# A nanobody against a SnoaL-like protein, replacement by replacement

We start with a 113-residue nanobody that rests against the strands and loops of a SnoaL-like domain-containing protein from Pseudonocardiaceae, using all three CDRs and part of its framework.

Here is the target: MQTTVHRLYAALAAGDVPAAAAVLRPDAVLHVPGTHPLAGEHAGIPAILEFLSATRARSDAGERIDVLDVLDGRDHVAVYCRVRAERGPATLDNPTVHLLRLEDDRVAEIWFHNREQAPVDAFWSGR

And here is the starting binder: EVQLVESGGGVVQPGGSLRLSCVASRIDIRFHVFAWYRQTPGNQRDWLATISRKGRASYADSVKGRFTVSRDNAKNTVYLQMNSLRPEDTALYYCRDVGDRYWGQGTLVTVSS

Predicted structure:
């Protein structure tokens, strides 16, 4: 498993924002699919951190990511995982693949490829 | 091959302004994310700003409020407007296509005290 990818997901699990930022390129881009308010292109570390903050603002405790497998390629890593979140009785249980592009031993781009997009849109659109 | 050409650098007094241009060829910038960096001798390149395909920008704390990144898709050009320049802004300035990892050759900005 790529050490950079391990560090990122460990930091996310711990809620350690500085540790997560440290493994991203400053111009990193997060691509979030869908029609919900958090969808779109979050370019640069400050924008990515705002995305993480928004997930915490729109849920009880942010997202929990259960990593199921890590598939290393030449310049990309695919992280097969389940992303869970709650807001009172509303729940998200999202099987997904996070595709990561690495550059200079840092994460340069992230795409979320959700198995089913409609439940993700519904969860983040609700309040 | 893709080329990014920076221009607009020069010598300016402290407090002055410059606008840097990054003209792209052989790509359509509408589909690309761009960043500006700068470099002083002996140091790594410092990130300054990133602009998304839709024009949303983020900035390093050191330049926030003084620098503005923008894009003109019709001219296939990315800009960096630099205001309130300081001697520590003296550097070689680069634009970068983030997704395809291309760099320009840089344009020199000198802020003389």
């Amino acid at each position: 498993m790529q050490t950079t990818v391990h560090r990122l997901y460990a930091a996310l699990a711990a809620g350690d924002v500085p540790a997560a930022a440290a493994v991203l390129r400053p111009d990193a881009v997060l691509h979030v699919p869908g029609t919900h308010p958090l969808a779109g292109e979050h370019a640069g570390i400050p924008a990515i951190l705002e995305f993480l903050s928004a997930t915490r603002a729109r849920s009880d405790a942010g997202e929990r990511i259960d990593v199921l497998d890590v598939l290393d390629g030449r310049d990309h890593v695919a992280v097969y995982c389940r992303v869970r979140a709650e807001r009172g009785p509303a729940t998200l249980d999202n099987p997904t693949v996070h595709l990561l592009r690495l550059e200079d031993d840092r994460v340069a781009e992230i795409w979320f490829h959700n198995r089913e997009q409609a439940p993700v849109d519904a969860f983040w659109s609700g309040r | 091959e893709v080329q990014l050409v920076e221009s607009g650098g020069g010598v300016v007094q402290p407090g002055g302004s410059l606008r840097l241009s990054c003209v792209a060829s052989r790509i359509d910038i509408r589909f690309h994310v761009f960043a500006w960096y700068r470099q002083t001798p002996g140091n790594q390149r410092d990130w300054l700003a990133t602009i998304s395909r839709k024009g949303r920008a983020s900035y390093a704390d050191s330049v926030k409020g003084r620098f503005t990144v923008s894009r003109d898709n019709a001219k296939n050009t990315v800009y960096l407007q630099m205001n309130s320049l300081r001697p520590e802004d003296t550097a070689l300035y680069y634009c970068r296509d983030v997704g395809d990892r291309y760099w320009g050759q840089g344009t020199l900005v000198t802020v003389s005290s």

Numbering runs sequentially along each chain, not by an antibody scheme. The binder's A35, Y37, W47, R96 and V98 gather around D27 in a target loop, while CDR2 lies along the target's E41, A43 and P46. Every structure and binding change we discuss is a computational prediction, not an observation.

## 1. G99T

Our first candidate, G99T in CDR3, is predicted to leave the complex about as stable as before. Glycine only grazes the target's R101 and E109, and threonine finds no lasting partner. Some contacts elsewhere drop out, including binder V98's backbone hydrogen bond, at no evident cost. We keep glycine.

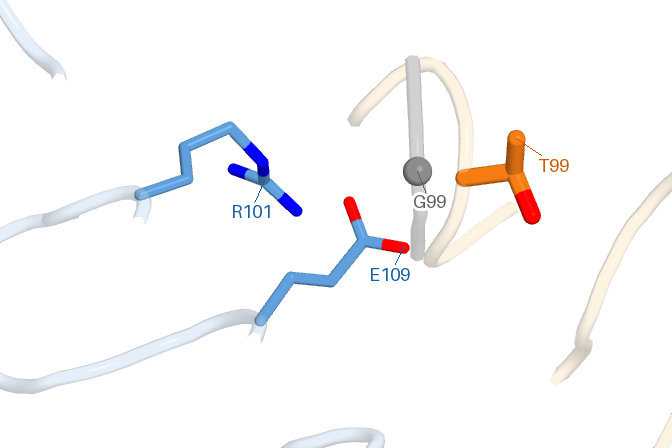
G99T beside target R101 and E109, with the old side chain gray, the new one orange and target residues blue. The close-ups each come from a single predicted structure, whose polar contacts are dashed; the text counts only contacts that most of the models share.

## 2. R96L

R96L, also in CDR3, is predicted to destabilize the complex severely. Arginine forms salt bridges with the target's D27 and E103, despite the positive target R25 nearby. With leucine, the binder has no reliable placement, probably because a hydrocarbon side chain cannot pair with those acids. Arginine stays.

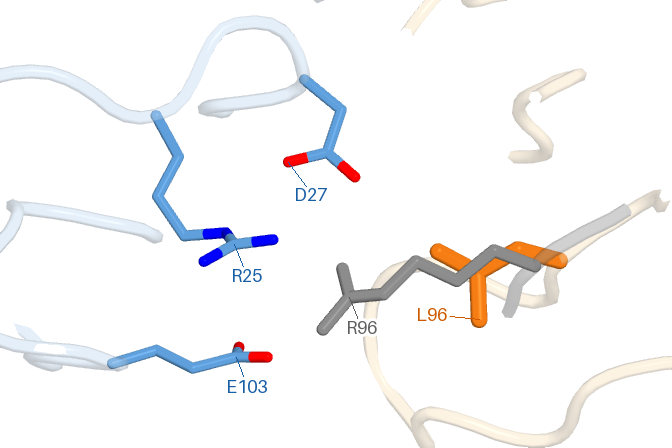
R96L with target R25, D27 and E103.

## 3. S52N

In CDR2, S52N is predicted to stabilize the complex. Serine rests against the target's E41; asparagine preserves that contact and adds a hydrogen bond to E41's backbone. Its longer amide side chain plausibly reaches a part of the strand that serine cannot. This becomes the working design, the one we build on.

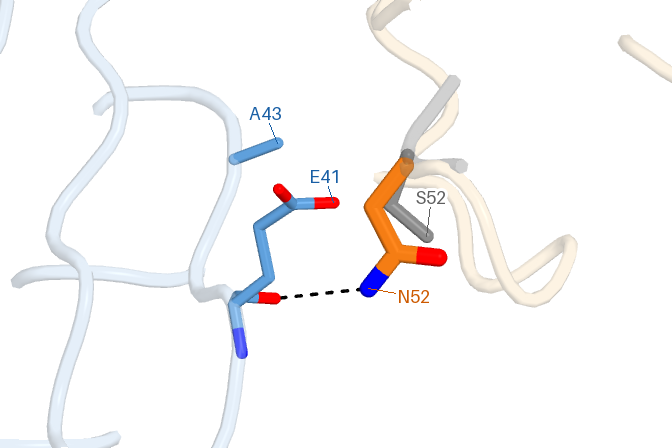
S52N with target E41 and A43.

## 4. T50Y, S58D, R96S and G99S

Together, T50Y, S58D, R96S and G99S are predicted to destabilize the complex greatly. In the working design, T50 touches target A43, S58 hydrogen-bonds to that residue's backbone, R96 holds its salt bridges and G99 hardly participates. The candidate finds no dependable binding position. Losing arginine is a reasonable suspect, but we cannot apportion blame, and we keep none of the four.

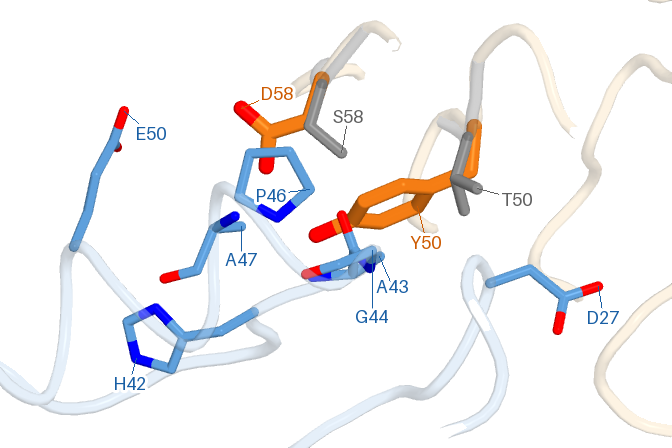
T50Y and S58D, laid onto the earlier design's pose, with target D27, H42, A43, G44, P46, A47 and E50.

## 5. T50Y

Now take T50Y alone: the prediction is again strong destabilization. Threonine in this CDR2 position sits against the target's small A43, whereas with tyrosine the binder's placement becomes uncertain. The ring is probably too bulky for the space. We retain threonine.

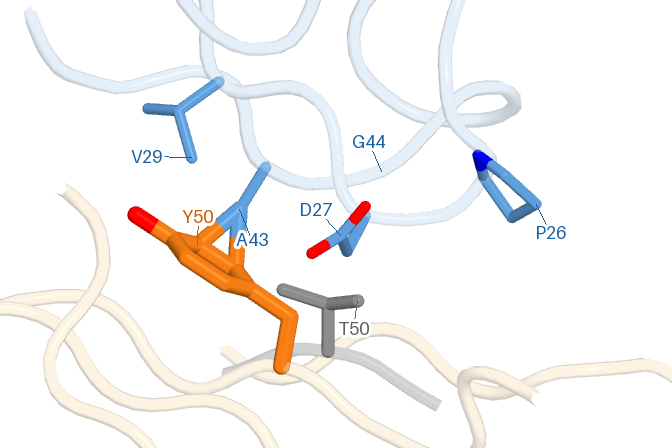
T50Y with target P26, D27, V29, A43 and G44.

## 6. G99R

Back in CDR3, G99R is predicted to stabilize the complex. Where glycine scarcely reached the target, arginine lies against E109 and forms a salt bridge with it. The binder's R101 also ceases to sit close to the target's like-charged R101. Length and positive charge seem to supply what threonine could not, and G99R joins the working design.

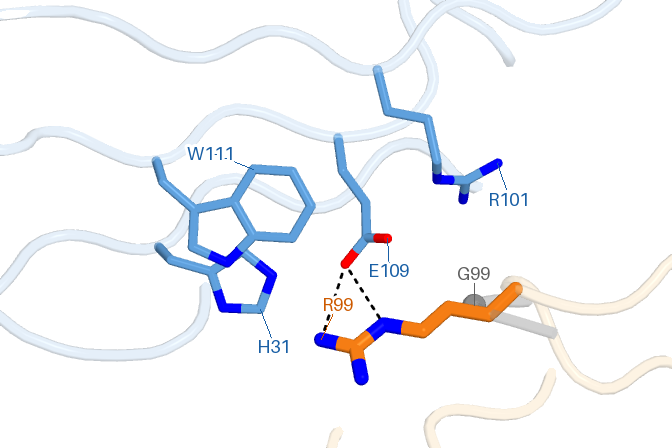
G99R with target H31, R101, E109 and W111.

## 7. A35H, N52H, R53D and S58I

The combination of A35H, N52H, R53D and S58I is predicted to destabilize the complex sharply. Beforehand, A35 touches target D27, N52 and R53 engage target E41, and S58 meets target A43 and P46. Afterward, no convincing arrangement emerges. Aspartate may repel E41 where arginine formed a salt bridge, though that replacement is not isolated. We discard the set.

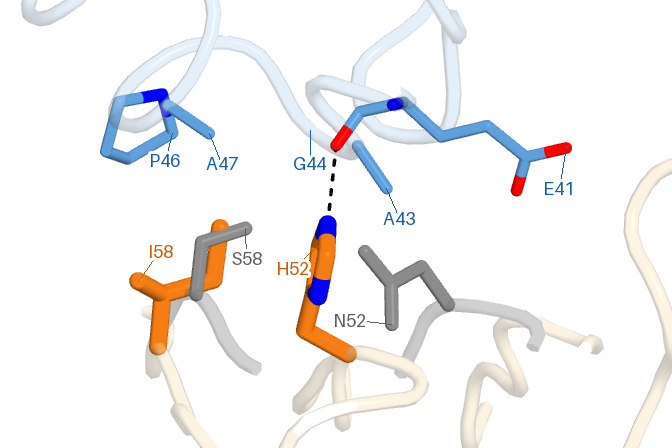
S58I and N52H with target E41, A43, G44, P46 and A47.

## 8. S58R

For S58R in CDR2, the prediction is a large destabilization. Arginine gives up serine's hydrogen bond to the target's A43 backbone, but touches its helical P46 and A47 and gains a salt bridge to its E50. These contacts do not explain so large a penalty, and they remind us that a new salt bridge guarantees nothing. Serine remains.

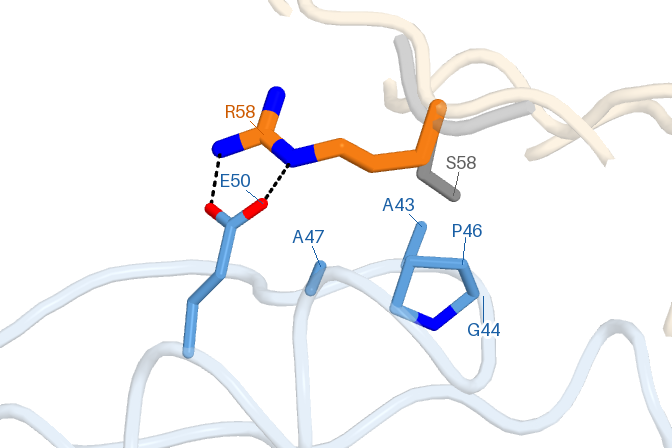
S58R with target A43, G44, P46, A47 and E50.

## 9. N52G, Y59N, V98S and R99K

This candidate carries N52G, Y59N, V98S and R99K, and is predicted to destabilize the complex markedly. Glycine loses the hydrogen bond to target E41, serine loses valine's contact with target D27, and lysine fails to maintain the salt bridge to target E109. Position 59 merely brushes target P46 either way. The losses may add up, and the working design stands.

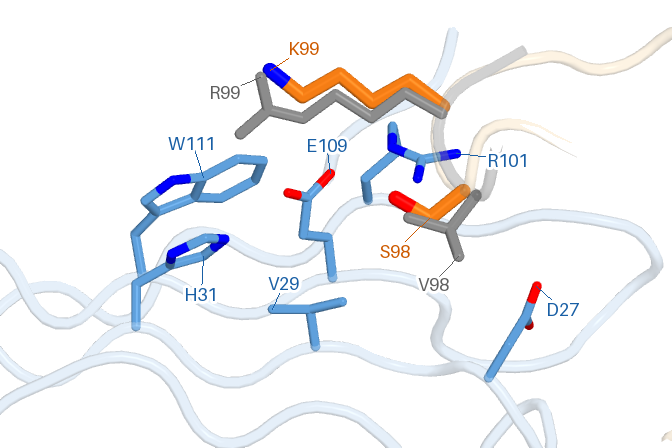
V98S and R99K with target D27, V29, H31, R101, E109 and W111.

## 10. A35N, R53K, S58P and Y59H

With A35N, R53K, S58P and Y59H, the complex is predicted to be heavily destabilized. The original residues meet the target's D27, E41, A43 and P46, while the new ones cannot be placed with any assurance. Proline might distort the binder's backbone, but its effect is inseparable from the others here. Nothing carries forward.

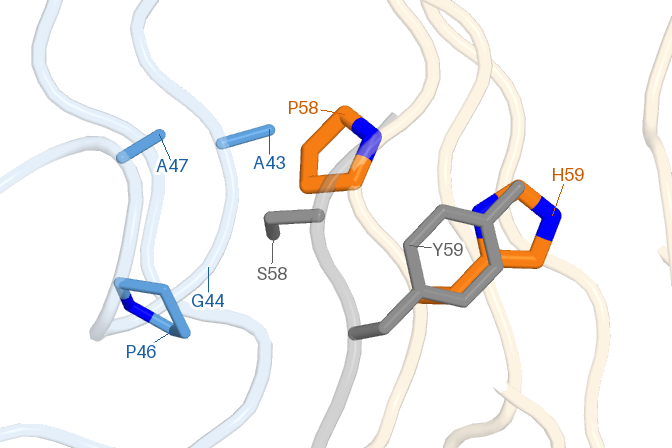
S58P and Y59H with target A43, G44, P46 and A47.

## 11. V98L

V98L adds one carbon to CDR3 and is predicted to destabilize the complex greatly. Leucine still touches target D27, but the backbone hydrogen bond to target R101 disappears. Look at the neighbors, too: binder R99 loses target E109, and the two chains' R101 residues come close again. The different branching apparently shifts the loop, so we keep valine.

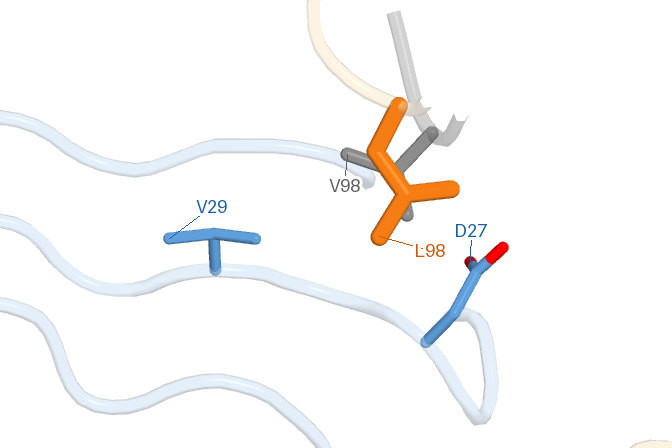
V98L with target D27 and V29.

## 12. S58A

S58A makes essentially no difference to predicted stability. Alanine stays against target P46 while giving up the hydrogen bond to target A43. That bond therefore looks dispensable, which suggests that arginine's earlier trouble came from its size or charge. The working design keeps serine.

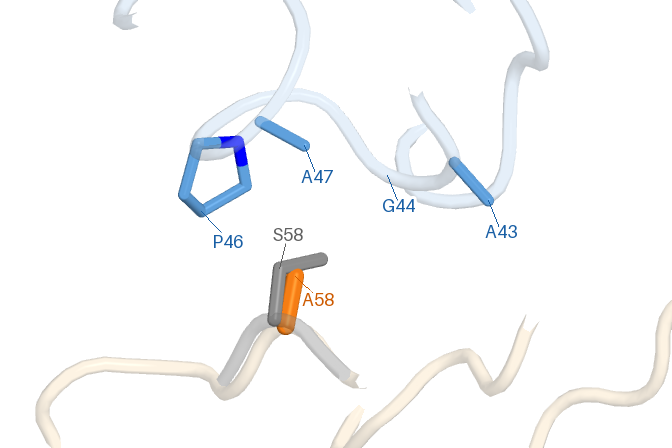
S58A with target A43, G44, P46 and A47.

## 13. R99S

R99S is predicted to destabilize the complex. Serine has no lasting target contact, so the salt bridge to E109 goes. Binder V98 also loses its backbone hydrogen bond, and the two R101 residues approach each other. Like glycine and threonine, serine seems unable to stand in for a long, charged side chain. We hold on to arginine.

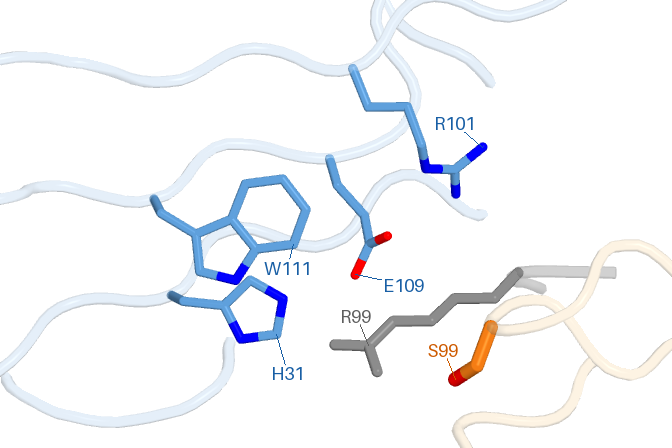
R99S with target H31, R101, E109 and W111.

## 14. T50H

With T50H, we get a severe predicted destabilization. Threonine by now touches both D27 and A43 on the target, and histidine leaves the binder without a well-defined position. As with tyrosine, the likely difficulty is fitting a rigid ring into a tight space. We set this candidate aside.

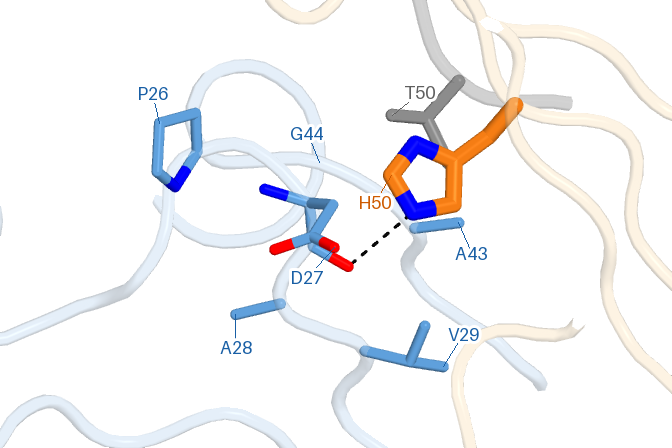
T50H with target P26, D27, A28, V29, A43 and G44.

## 15. D28S, F31Y, T50I and R53S

Together, D28S, F31Y, T50I and R53S are predicted to stabilize the complex. The CDR1 positions, 28 and 31, make no persistent target contact before or after. Isoleucine keeps threonine's contacts and also reaches target G44. Serine 53 trades the salt bridge with target E41 for a hydrogen bond, preserving the backbone bond.

Around them, the binder's V33 and R56 gain contacts with E41, while A35 and W47 leave target D27 and S58 loses its hydrogen bond. A closer fit along the target strand may explain the gain, but no single replacement can claim it. All four enter the working design.

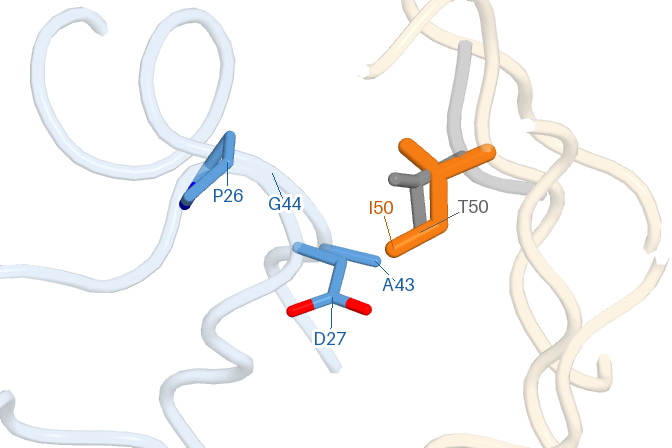
T50I with target P26, D27, A43 and G44.

## 16. I50Y, S53E, R96H and R99K

Combining I50Y, S53E, R96H and R99K is predicted to destabilize the complex drastically, and no trustworthy arrangement remains. Plausible causes include a ring where isoleucine fitted, an acid facing target E41, and removal of the arginine that pairs with target D27 and E103. Binder R99 only skims the target by this stage, so its replacement may matter less. We adopt none of them.

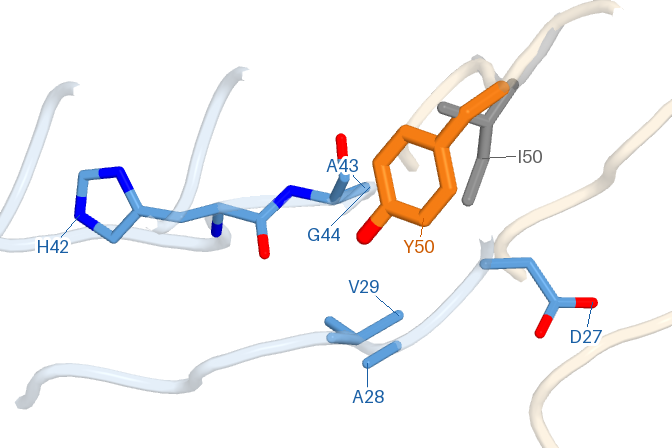
I50Y, laid onto the earlier design's pose, with target D27, A28, V29, H42, A43 and G44.

## What this target asks of a binder

The best design overall is candidate 15, which carries D28S, F31Y, T50I, S52N, R53S and G99R. Its interface is modelled with confidence, and its complex is predicted to be far more stable than the starting one.

Here is its sequence: EVQLVESGGGVVQPGGSLRLSCVASRISIRYHVFAWYRQTPGNQRDWLAIINSKGRASYADSVKGRFTVSRDNAKNTVYLQMNSLRPEDTALYYCRDVRDRYWGQGTLVTVSS

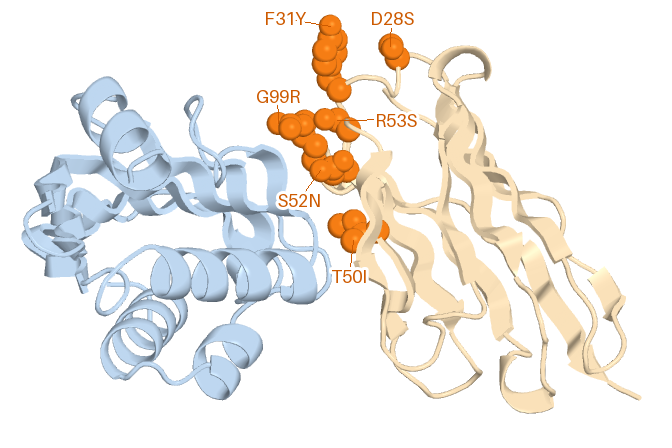
The whole final complex, with the target pale blue, the binder pale orange and side chains that differ from the start as orange spheres.

So what do the predictions favor? Around the target's D27, they favor a binder with Y37 offering a hydrogen bond, R96 pairing with both D27 and target E103, and a compact V98 whose backbone bonds to target R101. Along the target's E41 to G44, they favor a branched, ring-free side chain at binder position 50 and hydrogen bonding from N52, S53 and R56; a salt bridge to E41 appears optional. Arginine is the preferred residue tried at binder position 99, although its salt bridge to target E109 does not persist in the final model. Binder position 58 does best small, as serine or alanine.

The predictions argue against rings at binder position 50, arginine at 58, leucine at 98 and giving up R96. On this surface, they reward side chains that fit the available space and leave their neighbors' key interactions intact.